# Antibody substitutions against hypoxanthine phosphoribosyltransferase

The target is hypoxanthine phosphoribosyltransferase from the FCB group: MRTLISEVDILARVRELAFQIAADDSTPPVVLGILNGAVPFMMELLRQFPEDYAQSADWDFVDASSYAGEVSTGIVKIDRGPVMDCSGRPVLVVDGIVDTGRTIDAVLRHLHTLSPSTVRVATLLDKPSRRVVSVPVDYCGFEIDDHFVVGFGMDVDQRYRSLRFIGVVDDDTEV

The starting antibody Fv, numbered sequentially along each chain, is: VH: QVQLVQSGAEVKKPGASVKVSCKASGYTFTIYPMHWVRQAPGQGLEYMGWIGGGNGRTNYAQKFQGRVTMTRDTSISTVYMEVRRLRSDDTAVYYCATGADLLDVWGQGTLVTVSS VL: DIVMTQSPSSLSASVGDRVTITCRASQNISYLLHWYQHEPGKAPKLLIYAADLLAGGVTSRFSGSGSGTDFTLTISTLQPEDFATYYCLQHLNGKYTFGGGTKVDIK

The predicted pose of the binder on its target:
Amino acid sequence: MRTLISEVDILARVRELAFQIAADDSTPPVVLGILNGAVPFMMELLRQFPEDYAQSADWDFVDASSYAGEVSTGIVKIDRGPVMDCSGRPVLVVDGIVDTGRTIDAVLRHLHTLSPSTVRVATLLDKPSRRVVSVPVDYCGFEIDDHFVVGFGMDVDQRYRSLRFIGVVDDDTEV
Amino acid sequence: QVQLVQSGAEVKKPGASVKVSCKASGYTFTIYPMHWVRQAPGQGLEYMGWIGGGNGRTNYAQKFQGRVTMTRDTSISTVYMEVRRLRSDDTAVYYCATGADLLDVWGQGTLVTVSS
Amino acid sequence: DIVMTQSPSSLSASVGDRVTITCRASQNISYLLHWYQHEPGKAPKLLIYAADLLAGGVTSRFSGSGSGTDFTLTISTLQPEDFATYYCLQHLNGKYTFGGGTKVDIK
């Protein structure tokens, strides 16, 4: 396994994104993390918001599953939507990585049933070469090539989520 | 199962007000907004507005701004929709609707008749 | 408010026909368009949501397509239970507008 993005670079970039988000819209949003991969990125993002902005932001989670089993059909189900009332509120969807866009698409379709005022998308990693469904990515930490990555929330078989950096899985990486 | 049960039919004179209730069960009332839609005789569906069950925020269609008020009582999972200064062309069946899949659960409808 | 123009306002068709109904939005609404079936005396029924997704329990004879401003509902093989009025509904930025409706009558 090799390091693709260091802890220092991740933390610096997340801080930049936090200030950019707050500067773009002074109305603090409901921040919705997509479980489980988004959690480290979302927590760091919330910690880096300007203090006044952070005090008024709410946050919750969405549990979405793309498929349980073997061959993916591209179907994504929302197993748990947010319990926070999003009606008339700006919403910021947070994900660890966007590749096909299917998860973000399903989450956005669900969120629109909740009558938010606006919906924006933030991701730590973007793999646009893997895109199958066109989705907005309003804030992107790092655009990466088609690597199989782990760390900072991203996993293989629930492993490596707690790495403080983003690593590339190779043939010698124990899985 | 999600259910929406509305109050009964009403007959009103022009200039009066009407308040229709919609009681929800079978889902978390505070997550999904409640929508109101009406249909006048011989006419299409007309969207009126929504209210957030938890936060009480409202959004009214422009035609109804200033005449419609929506409120809710979270303790009994009930939404109220009031139309003031009724006119004869407010005669319609009024529906509440909600759902995780966008207006997929509807109340039975409440006929409001406005006549002198 | 966004205006939804639905066409035709009515049509006559026979069992087995392919029926196409259109809605046009006055501005870009992305995929935020839904289709409802309405029979007199009943509550409206969701058929298609988010332009092209089939609602639960709805037969695959119904399909939706389009994005942006132009949207289509298709009934591939009309059945006796499909004679009803059909409405599109848009919901951009928490604001909602129905189309004028399309009445599908038996020929």

All structures and changes in binding described here are computed predictions, not measurements.

## Heavy G to P at position 99; light L to P at 32, L to Q at 53, L to K at 92

Light L32 and L53 rest against target helix residues H112 and R109, while heavy G99 and light L92 have no steady partner. What happens when all four change?

Predicted binding is improved, and this variant becomes the template. Heavy P99 meets target T113, and light Y31 gains a hydrogen bond to target D105. Light P32 and K92 make no steady contact, light Q53 only grazes target R109, and heavy A100 and L102 leave target T113. The prolines may stiffen their loops, but no substitution can be credited alone.

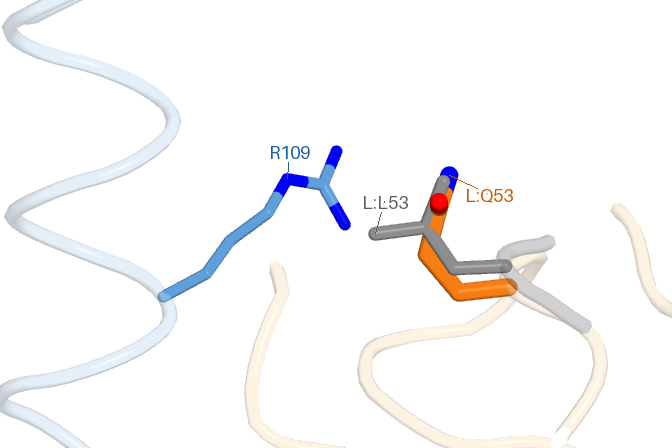
Light L to Q at position 53 beside target R109, with the old side chain gray, the new one orange and the target blue. Throughout, dashed lines are the polar contacts of just the one model drawn; the description keeps to bonds found in a majority of the models.

## Heavy I to T at position 31, N to S at 55, R to T at 57; light N to F at 93

Heavy I31 touches target V83, heavy N55 hydrogen-bonds to target D85 and S87, and heavy R57 lies against target G88 and R89. Light N93 skims target P116 to T118. How do three smaller residues and a phenylalanine fare?

The predicted loss is large, and no reliable pose emerges. Shortening three contacting side chains plausibly loosens the hold on the target's V83–R89 loop.

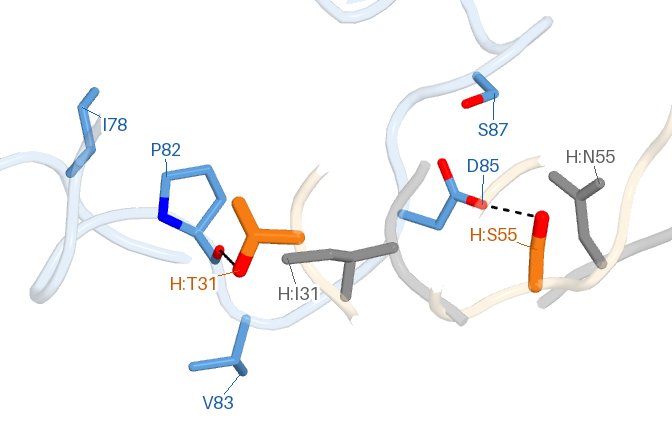
Heavy N to S at position 55 and I to T at 31, with target V83, D85 and S87.

## Heavy P to W at position 99; light Q to Y at 53

Heavy P99 sits against target T113, and light Q53 brushes target R109. What do aromatic rings do here?

Predicted binding is sharply reduced, with the antibody's placement uncertain. Either ring might crowd the helix.

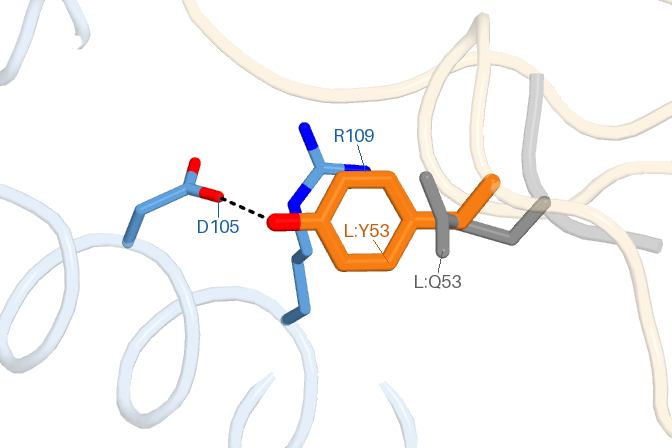
Light Q to Y at position 53 near target D105 and R109.

## Heavy G to A at position 53

This CDR-H2 glycine only brushes target D85. Does one methyl group matter?

The predicted effect is strongly negative, leaving no dependable pose. The loop probably needs either glycine's unusual backbone angles or the space left by its lack of a side chain.

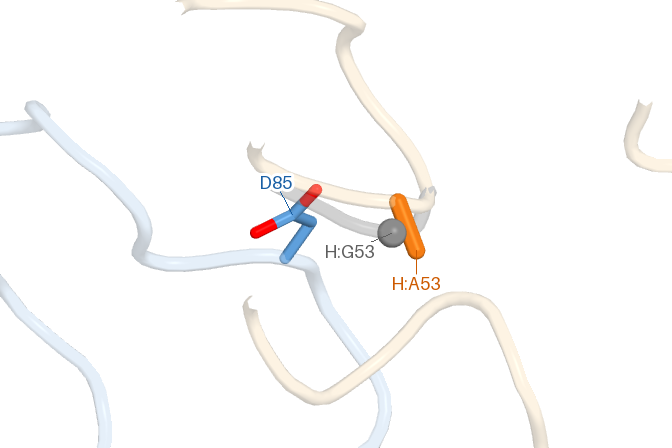
Heavy G to A at position 53 beside target D85.

## Heavy G to L at position 54, P to A at 99; light A to G at 50, G to K at 94

Heavy G54 and light A50 form backbone hydrogen bonds to target D85 and R109, respectively. Heavy P99 contacts target T113, and light G94 grazes target P116. What follows from replacing them together?

The modelled interface deteriorates badly and cannot be placed with confidence. Leucine may distort the turn facing target D85, though the other substitutions could also be responsible.

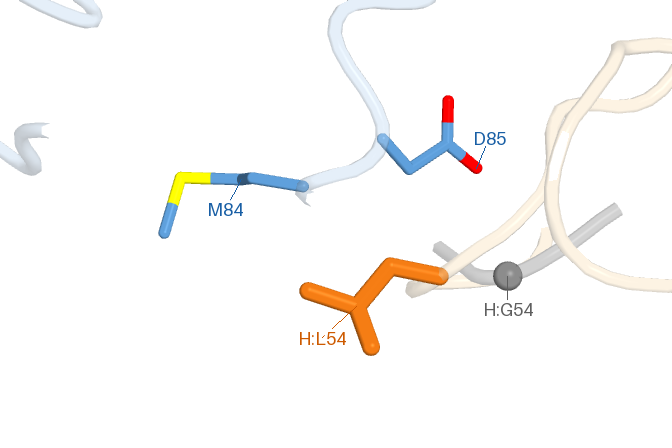
Heavy G to L at position 54, overlaid on the template's pose, with target M84 and D85.

## Heavy P to V at position 33, G to R at 53, N to D at 55; light A to G at 50

Heavy P33 lies against target L114 and S115, heavy G53 and N55 face target D85, and light A50 meets target R109. How does this set, with two new charges, perform?

It brings a large predicted loss and no trustworthy pose. Removing heavy G53 is already costly alone, and heavy D55 would put a negative charge beside target D85.

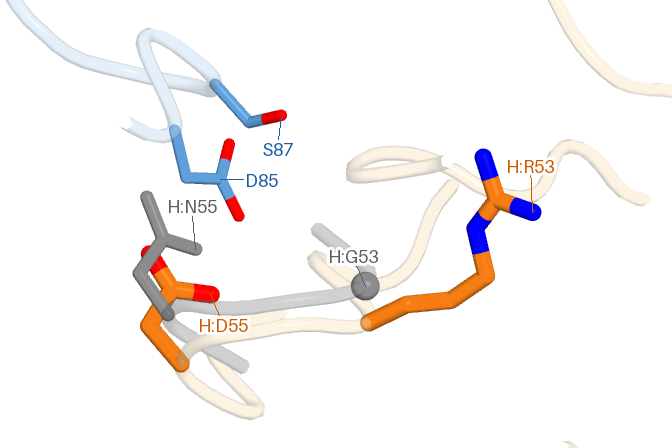
Heavy N to D at position 55 and G to R at 53, overlaid on the template's pose, with target D85 and S87.

## Heavy P to F at position 33, R to Q at 57

Heavy P33 contacts target L114 and S115, while heavy R57 touches target G88 and the similarly charged R89. What comes of enlarging one and neutralizing the other?

Predicted binding is greatly reduced, and the pose is unresolved. Any relief of repulsion may be outweighed by phenylalanine's bulk or the loss of arginine's packing.

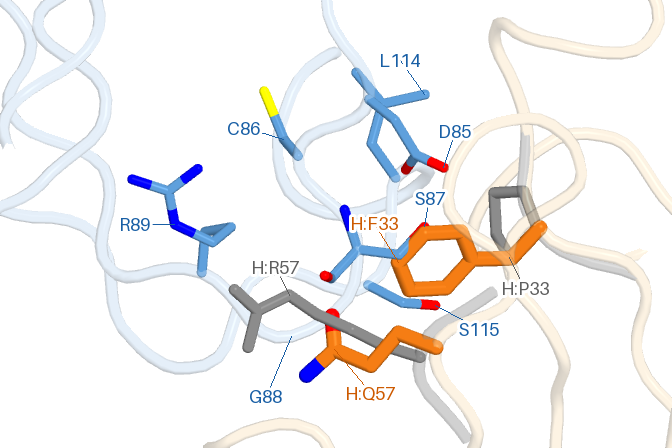
Heavy P to F at position 33 and R to Q at 57, overlaid on the template's pose, with target G88, R89, L114 and S115.

## Heavy R to K at position 57; light A to S at 50, D to H at 52, Y to H at 96

Heavy R57 meets target G88 and R89. Light A50 touches target R109, light D52 forms a salt bridge with it, and light Y96 hydrogen-bonds to target S115. Can other polar residues serve?

The predicted effect is heavily negative, with no credible pose. Losing the salt bridge is a likely contributor, but it is not tested separately.

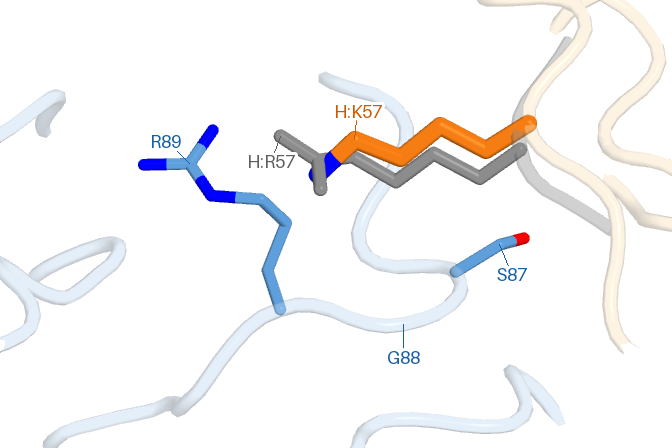
Heavy R to K at position 57, overlaid on the template's pose, with target S87, G88 and R89.

## Heavy N to H at position 55

Heavy N55 packs against target D85 and hydrogen-bonds to it and to the backbone of target S87. What does histidine make of this site?

Predicted binding is reduced. Histidine keeps these contacts and adds hydrogen bonds to both residues, while heavy R57 loses target G88. The ring may displace its neighbor; extra bonds do not guarantee a better fit.

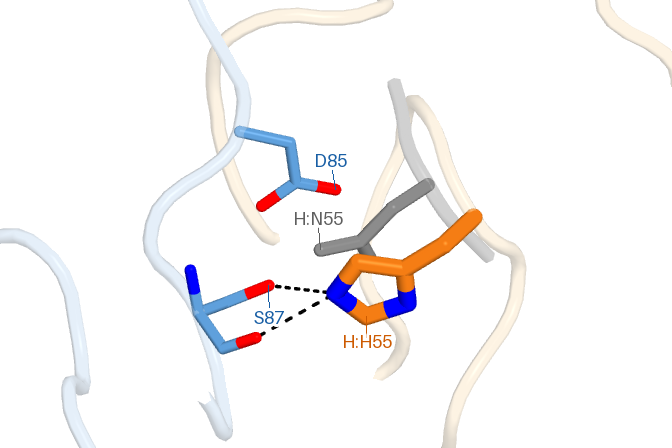
Heavy N to H at position 55 with target D85 and S87.

## Heavy W to L at position 50

Heavy W50 spans target S87, G88 and S115. Can a smaller hydrophobic residue stand in?

The modelled interface deteriorates severely. Leucine scarcely reaches target S87 and S115, and heavy R57 loses target G88. New contacts from heavy H35 and light P32 and Y49 do not compensate. Tryptophan's broad ring seems needed to bridge the two target loops.

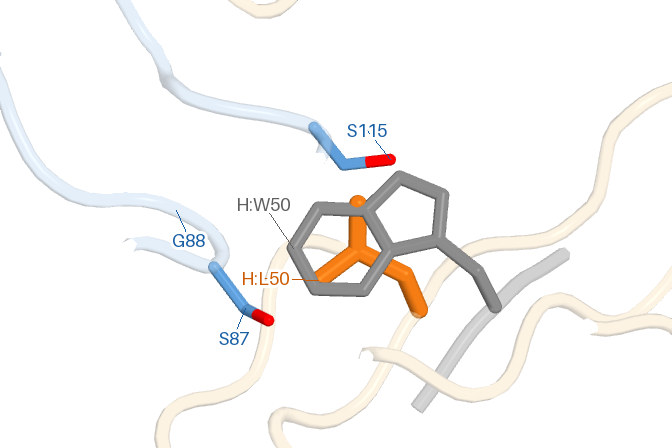
Heavy W to L at position 50 with target S87, G88 and S115.

## Heavy I to F at position 31, D to Q at 101

Heavy I31 rests on target V83, and heavy D101 in CDR-H3 has no steady partner. What do an added ring and a removed charge bring?

They bring a predicted gain, and both enter the template. Heavy F31 still meets target V83, and heavy Q101 has no lasting contact, so the contacts leave the result unexplained. Phenylalanine may cover the hydrophobic valine better, but the charge change could matter too.

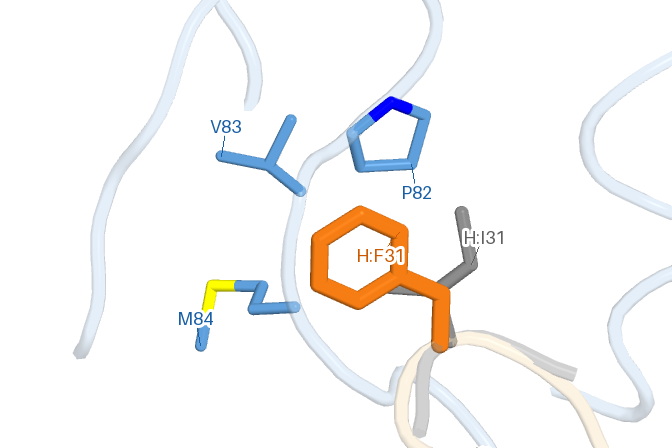
Heavy I to F at position 31 with target P82, V83 and M84.

## Heavy T to E at position 30, F to V at 31, G to R at 52; light G to F at 94

Heavy F31 contacts target V83. Heavy T30 and G52 graze target D85, the latter also target S87, and light G94 brushes target P116. How does the interface respond?

Predicted binding is far weaker, without a convincing pose. Large side chains replacing two glycines could clash, and glutamate could repel target D85.

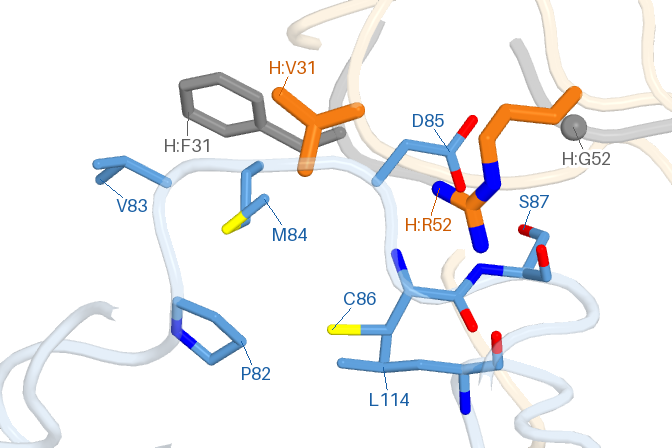
Heavy F to V at position 31 and G to R at 52, overlaid on the template's pose, with target V83, D85 and S87.

## Light Q to L at position 53

In the current template, light Q53 lies against target R109. What does restoring the starting leucine do?

The predicted effect is positive, and leucine stays in the template. It also touches target R109, although heavy P33 and P99 lose their packing with target S115 and T113. Leucine probably suits the nonpolar stem of arginine, so the earlier gain may have come despite the glutamine.

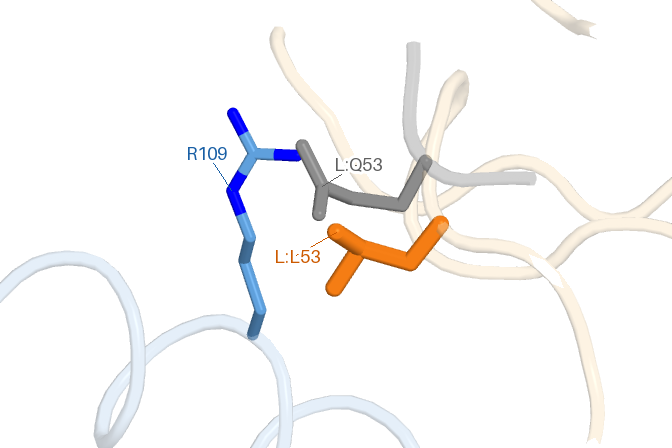
Light Q to L at position 53 beside target R109.

## Heavy F to L at position 31, P to I at 99

Heavy F31 now covers target V83 and M84, while heavy P99 only skims target T113. How do two branched side chains compare?

The result is a predicted loss. Heavy L31 keeps both partners, heavy I99 packs against target T113, and heavy P33 regains target S115. These contacts do not explain the decline; phenylalanine's surface or proline's rigidity may be missed.

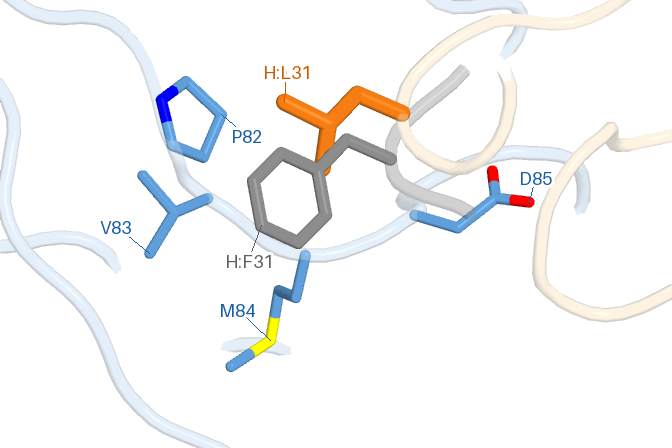
Heavy F to L at position 31 with target V83 and M84.

## Light A to H at position 50

Light A50 sits against target R109 and hydrogen-bonds to it through its own backbone. What does a larger, polar residue offer?

The modelled interface deteriorates. Histidine keeps both contacts and adds a hydrogen bond to the backbone of target R109, but light P32 loses the contact it has by now with target H112. The ring may hold the helix away.

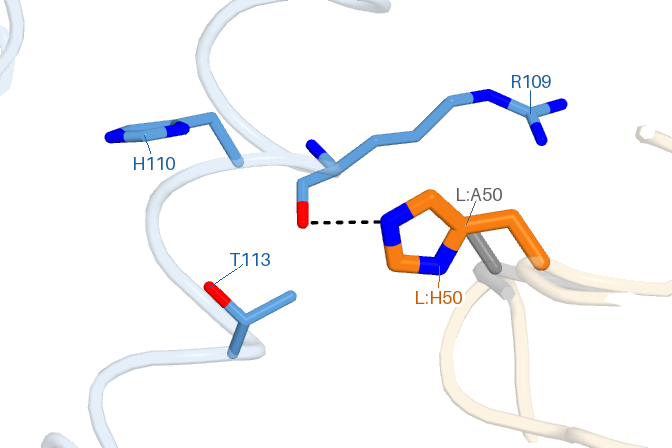
Light A to H at position 50 with target R109, H110 and T113.

## Heavy G to F at position 54; light Y to E at 49

The backbone of heavy G54 hydrogen-bonds to target D85, and framework residue light Y49 has no steady target contact. What is their joint effect?

A large predicted loss follows, with the pose in doubt. As with leucine, a bulky residue at heavy 54 may disturb the turn, though the framework substitution could contribute.

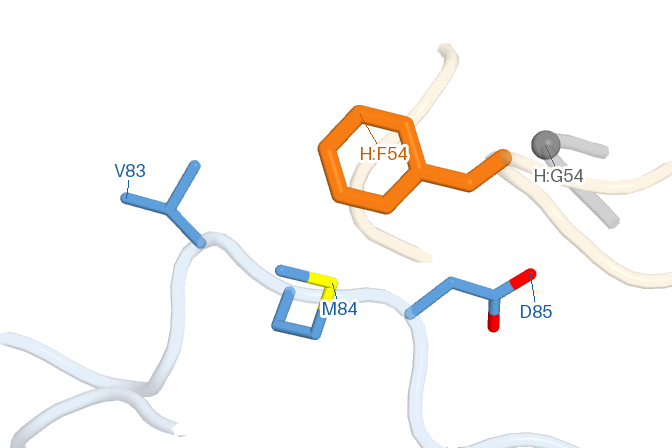
Heavy G to F at position 54 near target V83, M84 and D85.

## Light Y to P at position 31, G to F at 94

Light Y31 rests on target R109, and light G94 now shares a backbone hydrogen bond with target P116. What happens when both are replaced?

Predicted binding is much reduced, and no pose is well supported. Proline removes the aromatic surface, and phenylalanine may block the close backbone approach.

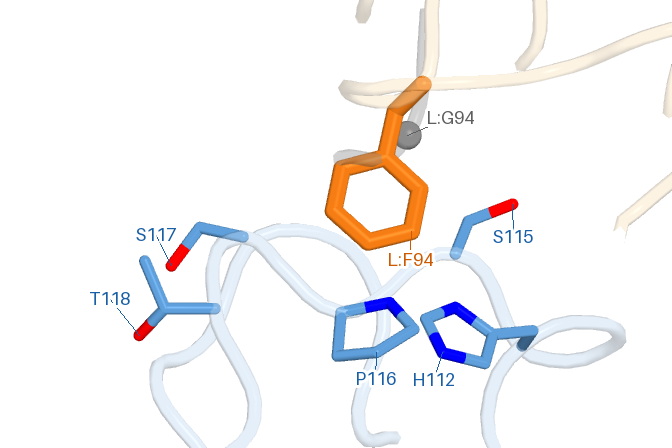
Light G to F at position 94 with target S115, P116 and S117.

## What this target wants from a binder

The best design is the template with light L53 restored: VH: QVQLVQSGAEVKKPGASVKVSCKASGYTFTFYPMHWVRQAPGQGLEYMGWIGGGNGRTNYAQKFQGRVTMTRDTSISTVYMEVRRLRSDDTAVYYCATPAQLLDVWGQGTLVTVSS VL: DIVMTQSPSSLSASVGDRVTITCRASQNISYPLHWYQHEPGKAPKLLIYAADLLAGGVTSRFSGSGSGTDFTLTISTLQPEDFATYYCLQHKNGKYTFGGGTKVDIK

It carries heavy F31, P99 and Q101 and light P32 and K92. Its modelled interface is confident, and predicted binding is greatly improved over the start.

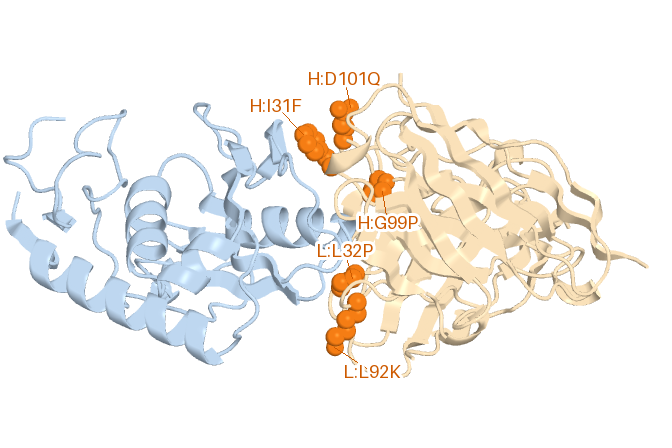
The final complex, with the target pale blue, the antibody pale orange and side chains that differ from the start as orange spheres.

Along the target's V83–R89 loop, the predictions favor a broad aromatic at heavy 50, glycine at heavy 53 and asparagine at heavy 55, each supported by a single substitution. Combined variants suggest, less firmly, keeping heavy F31 over target V83 and M84, along with heavy G54 and R57.

Around target R109, they favor a small residue at light 50 and hydrophobic leucine at light 53, with light Y31 and the light D52 salt bridge retained. Further along, light P32 and H91 meet target H112, heavy Y32 meets target L114, and light Y96, G94 and N93 meet target S115, P116 and S117.

The predictions argue against adding side chains to the interface glycines, shrinking heavy W50, or accepting a bulkier residue merely because it adds hydrogen bonds.